The starting design is a 94-residue minibinder that lays two helices against its target, the bifunctional (p)ppGpp synthetase/guanosine-3',5'-bis(diphosphate) 3'-pyrophosphohydrolase. All structures and binding effects here are computed rather than measured, so they may be mistaken.

Target sequence: MKNRTVADTARALAVEHHRNQTYGNLPYTHHLTAVAGMVALFTTDQETIAAAWLHDIVEDTDVESEDIRYAYGNEIARIVDLVTDPEGLSRSEAKAISLPRAASDPRASLVKLADRYCHHQHDLLTRDPIWAGKHIDEFDFFMMTFFQGGREQMPLYRMIADQRMPLQRLAELSPVLAM

Starting binder: MSKLERRIKELREQLDEAMKDFQKDERKARKPKAKAIKAFFNGSPKKRKKRKKEFYDALEDVNKSFDKVEEVATELDALEAKLRRENGEDPDDD

Backbone model:
């Protein structure tokens, strides 16, 4: 008999719904795997790990928050909602709402910290100066917003802080900045 | 109490004190954090820079007290593992 956790079923759903999505030259599921794996280094909570797998499913697919609530219950849906950007706003406006909302909850905070770290790593590994520039523009707001001081999240928070200098140097290669 | 057990007890006490220092520094950073966020939305460029610096200065203090927490915790983990091995309690630890 298979002992599937709720995180295992969330992974299967995310893989199905993101199957045609890419991130650079890789399947989007590589990003989801990196995020869920990072979260799992800091918690064994299956609802938080499940939410990490699902964290972009409402934002990027036809799946709605109520579908998650029906399939996974209120808590996983709540975490996904806290990390989903509001529709119809510029990136900066959406982040001004969604980042404080995610930072207000320890489980959502861990998911978003892991997600941000993995996006920064992707910029660095692919040497993408345009996205590095966008992430650097947000960097101080993100760090101020997500500082919570909890011992459990401090290592990941500091890993993100260490990405600042290499991201800054990569961003300086952007054609806009090089001019 | 063995010499090893006495050292473990001392490290547990040091960890408690380091955690208190870390938590104090975290609390002290809350006001600079709030001011930096307010300035980000509503401040002049000069005020944003000033409040951001104040936040990162407070964060530096948090990082120093966190370093102490991790230093003590790492030594404690190593000695607790050693005690388990001496008592024949340690499973394979890969």
């Amino acid at each position: 008999m298979k002992n599937r956790t709720v995180a295992d079923t969330a992974r299967a759903l995310a893989v199905e719904h993101h199957r045609n999505q890419t991130y650079g030259n890789l399947p989007y599921t590589h990003h989801l795997t990196a995020v869920a794996g990072m979260v799992a280094l800091f918690t064994t909570d299956q609802e938080t790990i499940a939410a990490a797998w699902l964290h972009d499913i409402v934002e990027d697919t036809d799946v709605e928050s109520e579908d998650i609530r029906y399939a996974y219950g209120n808590e996983i849906a709540r975490i996904v909602d806290l990390v989903t950007d509001p529709e119809g706003l510029s990136r900066s406006e959406a982040k001004a709402i969604s980042l404080p909302r995610a930072a207000s909850d320890p489980r959502a905070s861990l998911v978003k910290l892991a997600d941000r770290y993995c996006h920064h790593q992707h910029d660095l590994l692919t040497r993408d100066p345009i996205w590095a520039g966008k992430h650097i523009d947000e960097f101080d707001f993100f760090m101020m917003t997500f500082f919570q001081g909890g011992r459990e999240q401090m290592p990941l928070y500091r890993m993100i802080a260490d990405q600042r200098m290499p991201l800054q140097r990569l961003a300086e290669l952007s054609p806009v900045l090089a001019m | 109490m063995s010499k090893l057990e006495r050292r473990i007890k001392e490290l547990r006490e040091q960890l408690d004190e380091a955690m208190k220092d870390f938590q104090k520094d975290e609390r002290k950073a809350r006001k600079p954090k709030a001011k930096a966020i307010k300035a980000f939305f509503n401040g002049s460029p000069k005020k944003r820079k000033k409040r951001k610096k104040e936040f990162y200065d407070a964060l530096e203090d948090v990082n120093k007290s966190f370093d102490k927490v991790e230093e003590v915790a790492t030594e404690l983990d190593a000695l607790e593992a050693k005690l388990r091995r001496e008592n024949g309690e340690d499973p394979d630890d890969d």

Both binder helices meet a target loop running from Phe147 to Gly150 and the helices on either side of it. The first brings Phe22, Phe40 and Phe41, and the second brings Phe55, Leu59 and Phe66. Salt bridges reach the target's Asp140, Arg151 and Arg158. Every replacement is in the binder, and residues numbered above 94 always belong to the target.

What do Leu4Ile and Phe40Ser do together? Leu4 has no lasting contact with the target, while Phe40 rests against its Phe141 and Met144.

Prediction: affinity decreases sharply, and no reliable binding arrangement emerges. Serine probably leaves that greasy patch uncovered, though Ile4 may contribute.

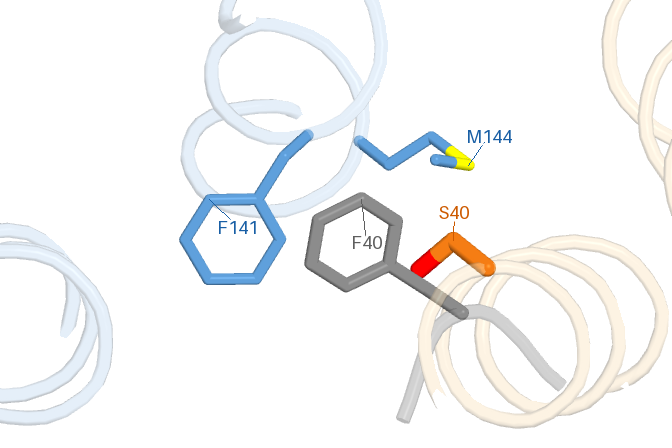
Phe40Ser beside Phe141 and Met144, with the old side chain gray, the new one orange and target residues blue. In every panel, a dashed line is a polar contact in that particular model; the description keeps to bonds found in a majority of the models.

How does Phe66Arg fare? The ring of Phe66 lies among the target's Arg151, Met154, Pro155 and Arg158.

Prediction: a large decrease in affinity, with the binder's placement left uncertain. The likely cost is twofold: hydrophobic packing goes, and a positive charge arrives between target arginines.

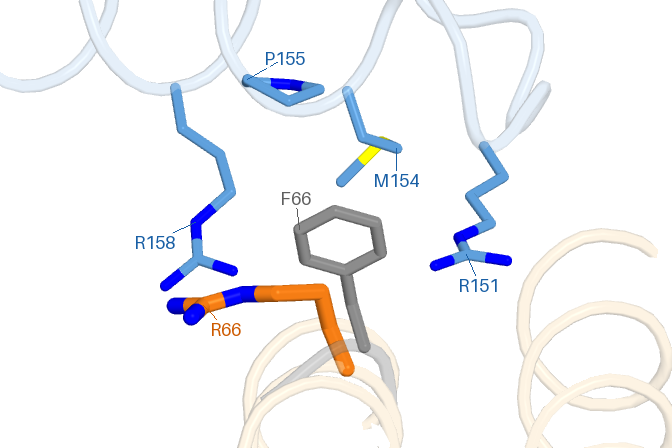
Phe66Arg with target Arg151, Met154, Pro155 and Arg158.

What happens with Phe22Thr and Phe40Leu? Phe22 covers the target's Gly149, Gly150, Arg151 and Met154, and Phe40 meets Phe141 and Met144.

Prediction: affinity falls steeply, and the complex cannot be modelled with confidence. Both replacements remove a flat ring, and short threonine seems ill suited to covering the glycines, but either could be responsible.

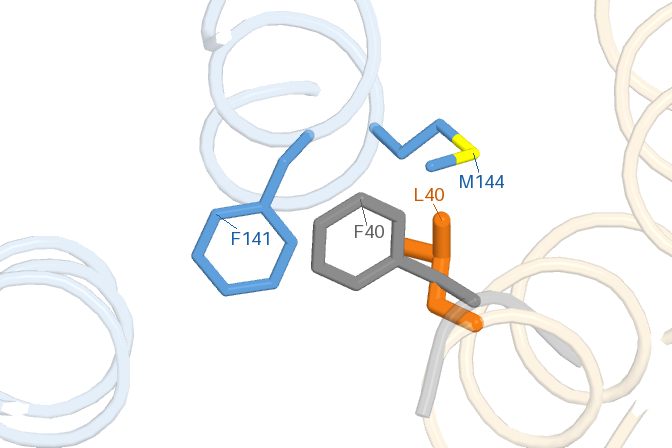
Phe40Leu near target Phe141 and Met144.

What about Glu26Gln with Phe55Asn? Glu26 leans on the target's Phe147 and Gly149, while Phe55 nestles against Met143, Met144 and Phe147.

Prediction: affinity is much lower, with no dependable fit. Small, polar asparagine in a hydrophobic cluster is the likelier culprit, although glutamine is not tested separately.

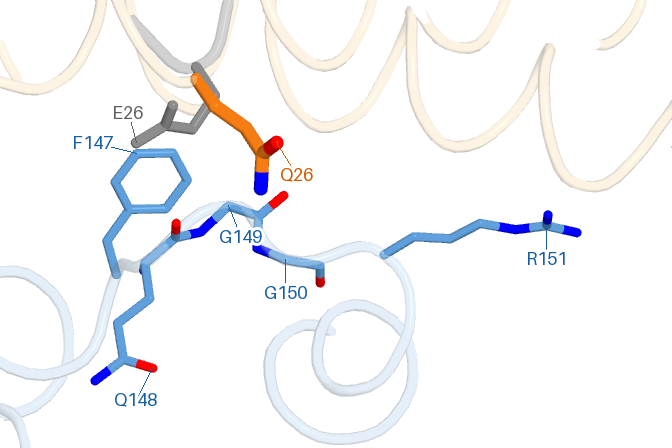
Glu26Gln beside the target stretch from Phe147 to Arg151.

How do Val69Ile and Glu70Gly affect binding? Val69 touches the target's Arg151, and Glu70 forms a salt bridge with it.

Prediction: affinity drops heavily, and the binder finds no convincing position. Glycine removes the salt bridge and tends to weaken helices, while the larger isoleucine might crowd the arginine.

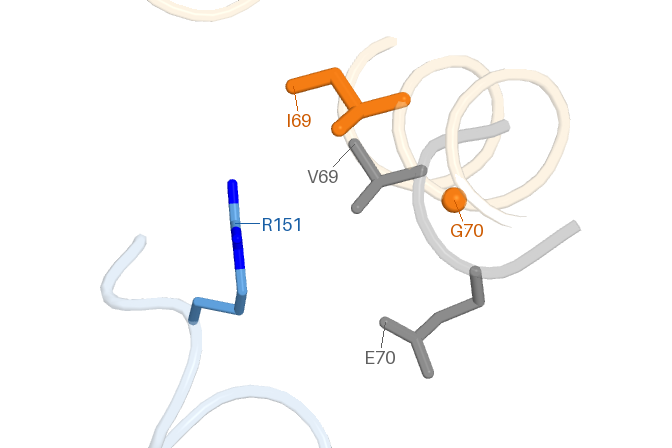
Val69Ile and Glu70Gly around target Arg151.

What comes of pairing Phe40Leu with Glu70Arg? Phe40 contacts the target's Phe141 and Met144, and Glu70 balances the charge of Arg151.

Prediction: a large loss of affinity, without a trustworthy bound structure. Arg70 would turn attraction into repulsion. Leu40 has now appeared with different partners, but never alone, so its share is unknown.

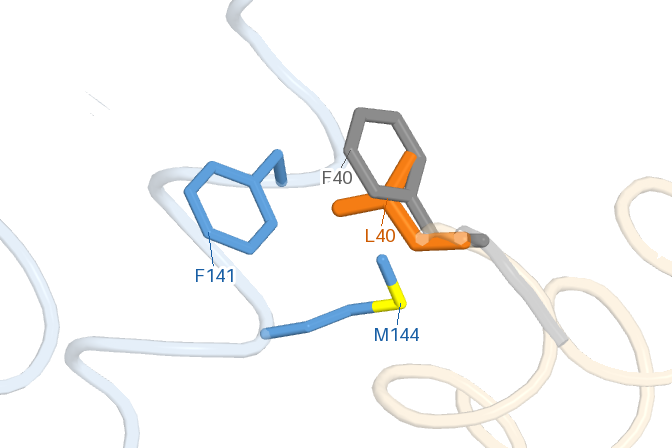
Phe40Leu against target Phe141 and Met144.

Where do Lys33Glu and Phe40Asn lead? Lys33 hydrogen-bonds to the backbone of the target's Phe147, and Phe40 sits on Phe141 and Met144.

Prediction: affinity decreases greatly, and the docking is unresolved. Glutamate cannot donate a hydrogen bond as lysine does, and asparagine offers little hydrophobic surface. Both changes could matter.

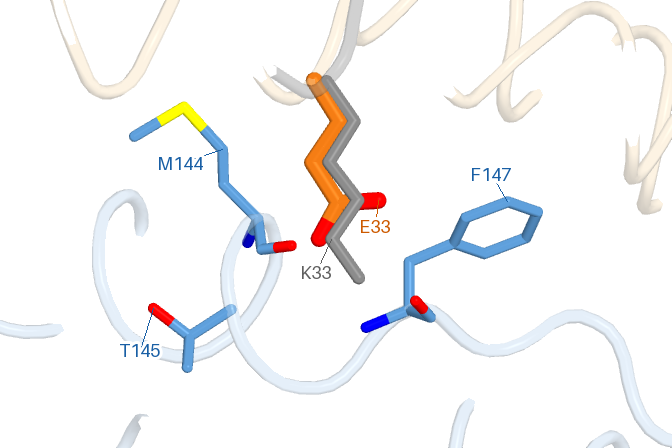
Lys33Glu with target Met144, Thr145 and Phe147.

What is the effect of Glu26Asp and Lys52Asn? Glu26 touches the target's Phe147 and Gly149. Lys52 makes a salt bridge with Asp140 but lies near the like-charged Arg164.

Prediction: affinity is about the same. Asp26 keeps the loop contacts and adds a hydrogen bond to the Gly149 backbone. Asn52 hydrogen-bonds to Asp140, giving up both the salt bridge and the nearby repulsion. Gains and losses may cancel, and the starting design remains the best so far.

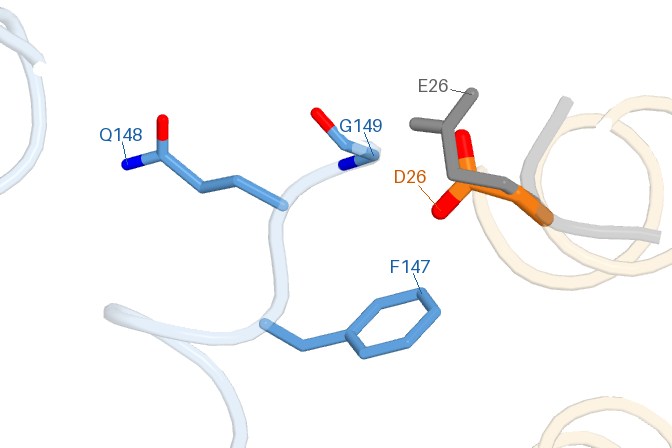
Glu26Asp beside target Phe147, Gln148 and Gly149.

What does Phe22Trp do? Phe22 fits against the target's Gly149, Gly150, Arg151 and Met154.

Prediction: affinity declines sharply, leaving no credible binding mode. Tryptophan is still aromatic, but its double ring may be too large so close to the target backbone. Together with the threonine variant, this suggests a site particular about size and shape.

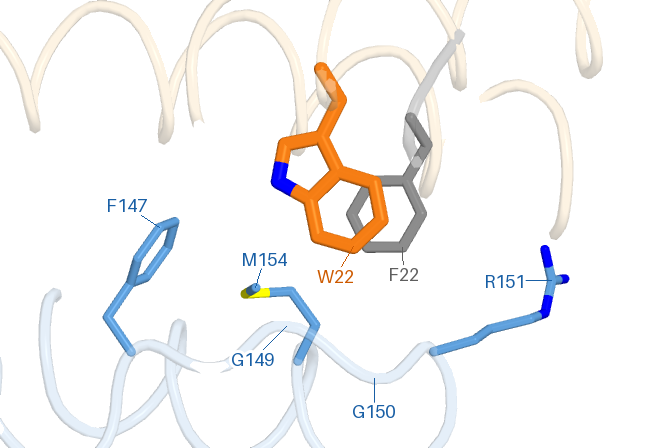
Phe22Trp with target Phe147, Gly149, Gly150, Arg151 and Met154.

How do Tyr56Asn and Asp67Lys fare together? Tyr56 lies against the target's Asp140 and hydrogen-bonds to it, while Asp67 pairs with Arg158.

Prediction: affinity is far lower, and the binder's position is in doubt. Asparagine probably lacks tyrosine's reach, and lysine would face a charge of its own sign. The effects cannot be separated.

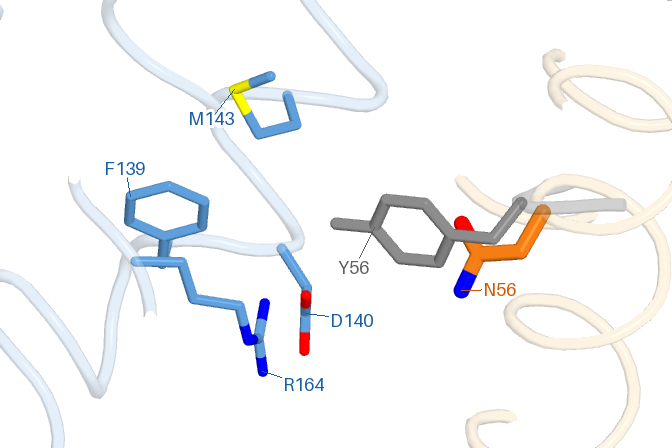
Tyr56Asn near target Phe139, Asp140, Met143 and Arg164.

What happens with Phe40His? The starting phenylalanine presses against the target's Phe141 and Met144.

Prediction: affinity increases, and His40 is carried forward in the best design so far. It touches the same residues, so its own contacts do not explain the gain. A compact, flat ring with some polarity may suit this spot. Elsewhere in this model, the binder's Tyr56 also hydrogen-bonds to the target's Arg164, and Lys52 no longer sits close to that arginine.

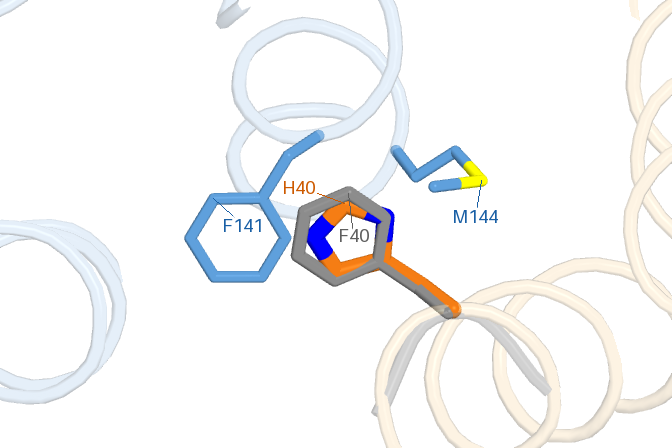
Phe40His beside target Phe141 and Met144.

What do His40Tyr and Leu59Phe bring? His40 meets the target's Phe141 and Met144, and Leu59 tucks against Phe147 and Tyr157.

Prediction: affinity decreases relative to the His40 design. Both new rings keep the old contacts, and Phe59 also reaches Ala161. However, Tyr56 loses its hydrogen bond to Arg164, and Lys52 comes near that positive charge again. Extra bulk at either position may shift how the binder sits.

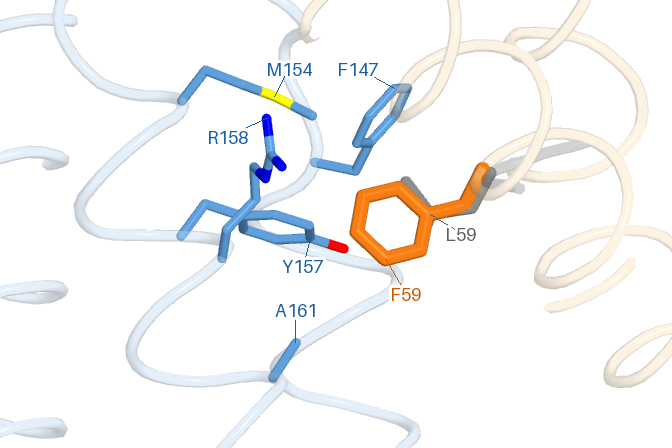
Leu59Phe among target Phe147, Met154, Tyr157, Arg158 and Ala161.

Does Asp94Asn matter? Asp94 ends the binder's tail and makes no regular contact with the target.

Prediction: affinity is essentially unchanged. Asn94 also stays clear, which probably explains why removing the charge does so little. Asp94 is retained.

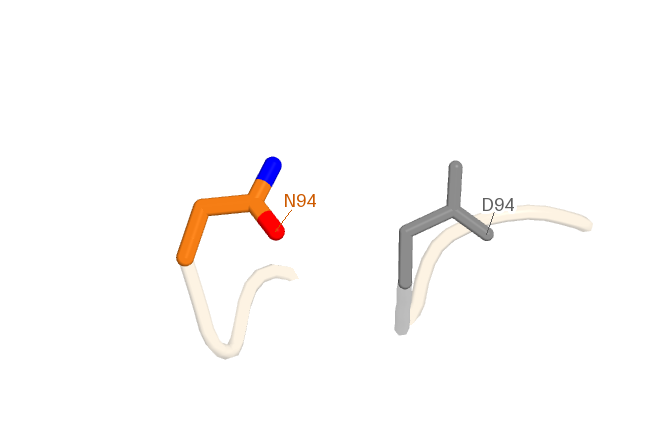
Asp94Asn, with no target residue near enough to show.

How does Tyr56Met fare? In the best design so far, Tyr56 rests on the target's Asp140 and hydrogen-bonds to both Asp140 and Arg164.

Prediction: affinity goes down. Met56 makes no lasting target contact, the binder's Ala36 parts from Met144, Phe55 parts from Met143, and Lys52 approaches Arg164. Tyrosine's hydroxyl, held out on a rigid ring, seems to anchor this end of the interface in a way methionine cannot.

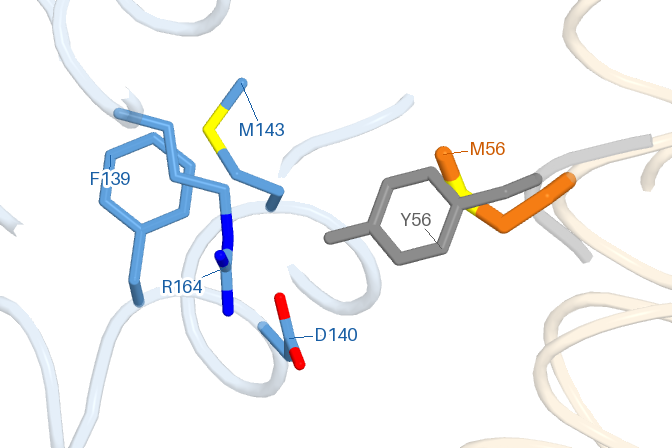
Tyr56Met with target Phe139, Asp140, Met143 and Arg164.

What follows from Glu26Ala and Arg30Met? Glu26 lies against the target's Phe147 and Gly149, while Arg30, one helical turn along, has no consistent partner on the target.

Prediction: affinity increases, and both replacements join His40 in the best design so far. Ala26 touches only Gly149, while Met30 settles against Phe147 and Gln148. Methionine's flexible, nonpolar chain plausibly covers the loop well, and alanine may leave it room, but the credit belongs to the pair.

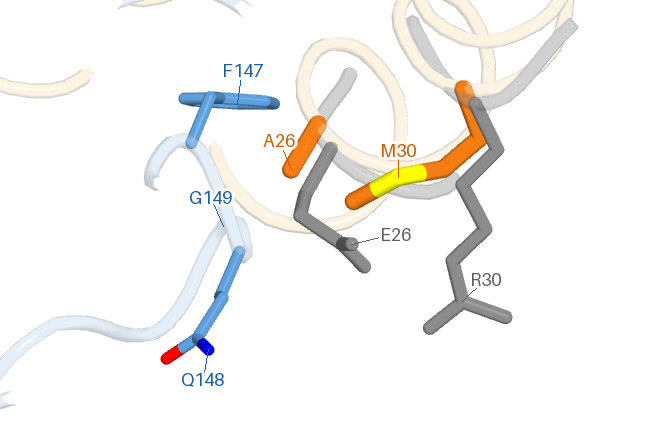
Glu26Ala and Arg30Met along target Phe147, Gln148 and Gly149.

What does Asp77Asn change? Asp77 sits on the binder's second helix, without a sustained target contact.

Prediction: affinity holds roughly level. Asn77 does not engage the target either, and the binder's Val62 loses touch with Met154 at no evident cost. The replacement is not kept.

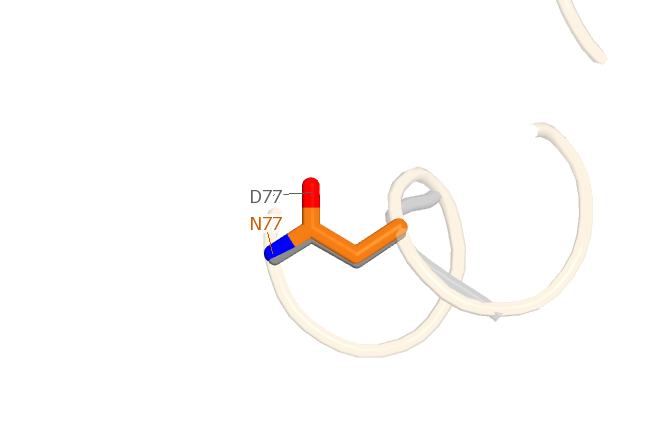
Asp77Asn, with no target residue close enough to draw.

What does Asp94Asn do now that Ala26 and Met30 are present? The terminal aspartate still lies off the interface.

Prediction: again, little change in affinity. Asparagine picks up no target contact in this background either, and the aspartate stays.

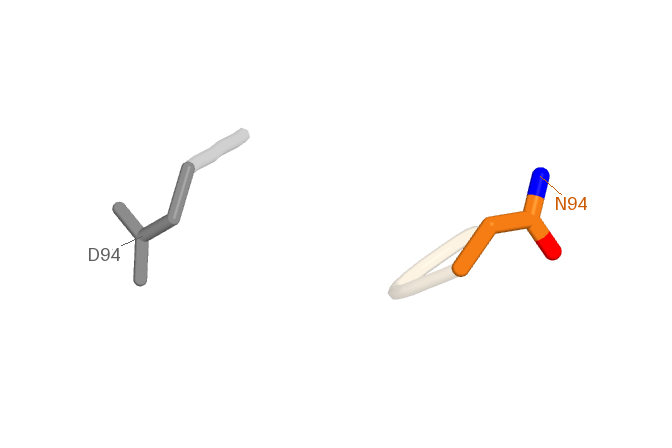
Asp94Asn, shown without any nearby target residue.

And what of Lys9Ala combined with Asp94Asn? Neither Lys9, early in the first helix, nor Asp94 keeps contact with the target.

Prediction: affinity stays about where it is. Both new side chains remain away from the target, so these charges appear to matter little for binding. Neither replacement is adopted.

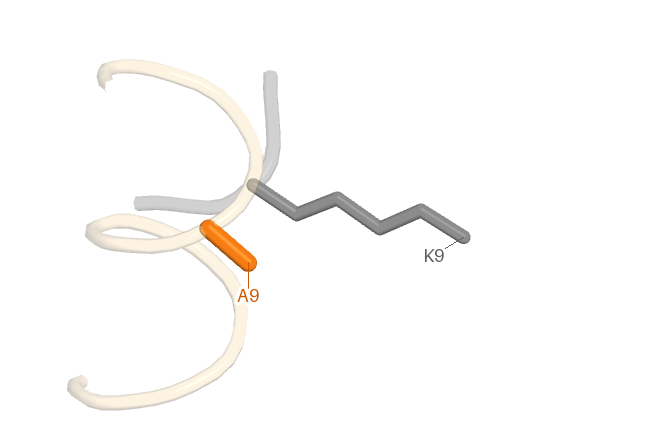
Lys9Ala, with no target residue in drawing range.

The best design overall carries Glu26Ala, Arg30Met and Phe40His. Its predicted affinity is far higher than the starting design's, and its interface is modelled with confidence.

Final binder: MSKLERRIKELREQLDEAMKDFQKDARKAMKPKAKAIKAHFNGSPKKRKKRKKEFYDALEDVNKSFDKVEEVATELDALEAKLRRENGEDPDDD

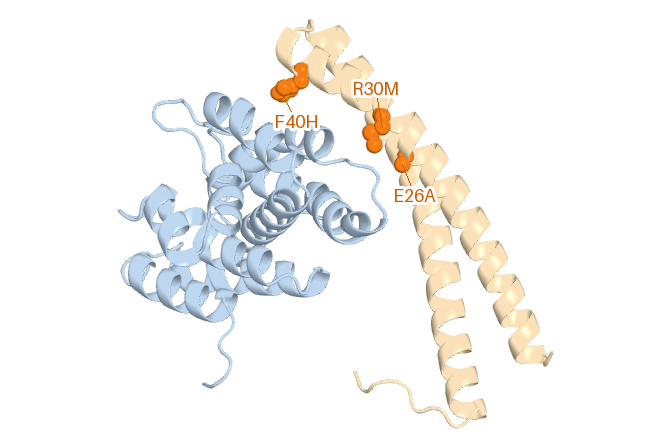
The final complex, with the target pale blue, the binder pale orange and the side chains that differ from the start as orange spheres.

The predictions favor hydrophobic cover for the target's Phe147 loop and the methionines nearby. Binder Phe22, Phe55, Leu59 and Phe66 carry that surface, supported by Val62 and by Phe41 against Ala96 and Phe141. Small Ala26 paired with Met30 extends it along the loop. At position 40, facing Phe141 and Met144, histidine is preferred to phenylalanine. Serine, leucine, asparagine and tyrosine all fare poorly there, though only in combination with other replacements.

Around this core, the predictions favor matched polar partners: Tyr56 for the target's Asp140 and Arg164, Lys33 for the Phe147 backbone, and the acidic Asp67 and Glu70 for Arg158 and Arg151. Among these, only Tyr56 is tested alone. Position 52 accepts lysine or, alongside Asp26, asparagine as a partner for Asp140.

They argue against positive charge facing the target's arginines, especially at position 66, against tryptophan at 22 or methionine at 56, and, less certainly, against small polar side chains in the hydrophobic core. Neutralizing the charges at positions 9, 77 and 94, away from the interface, makes little predicted difference.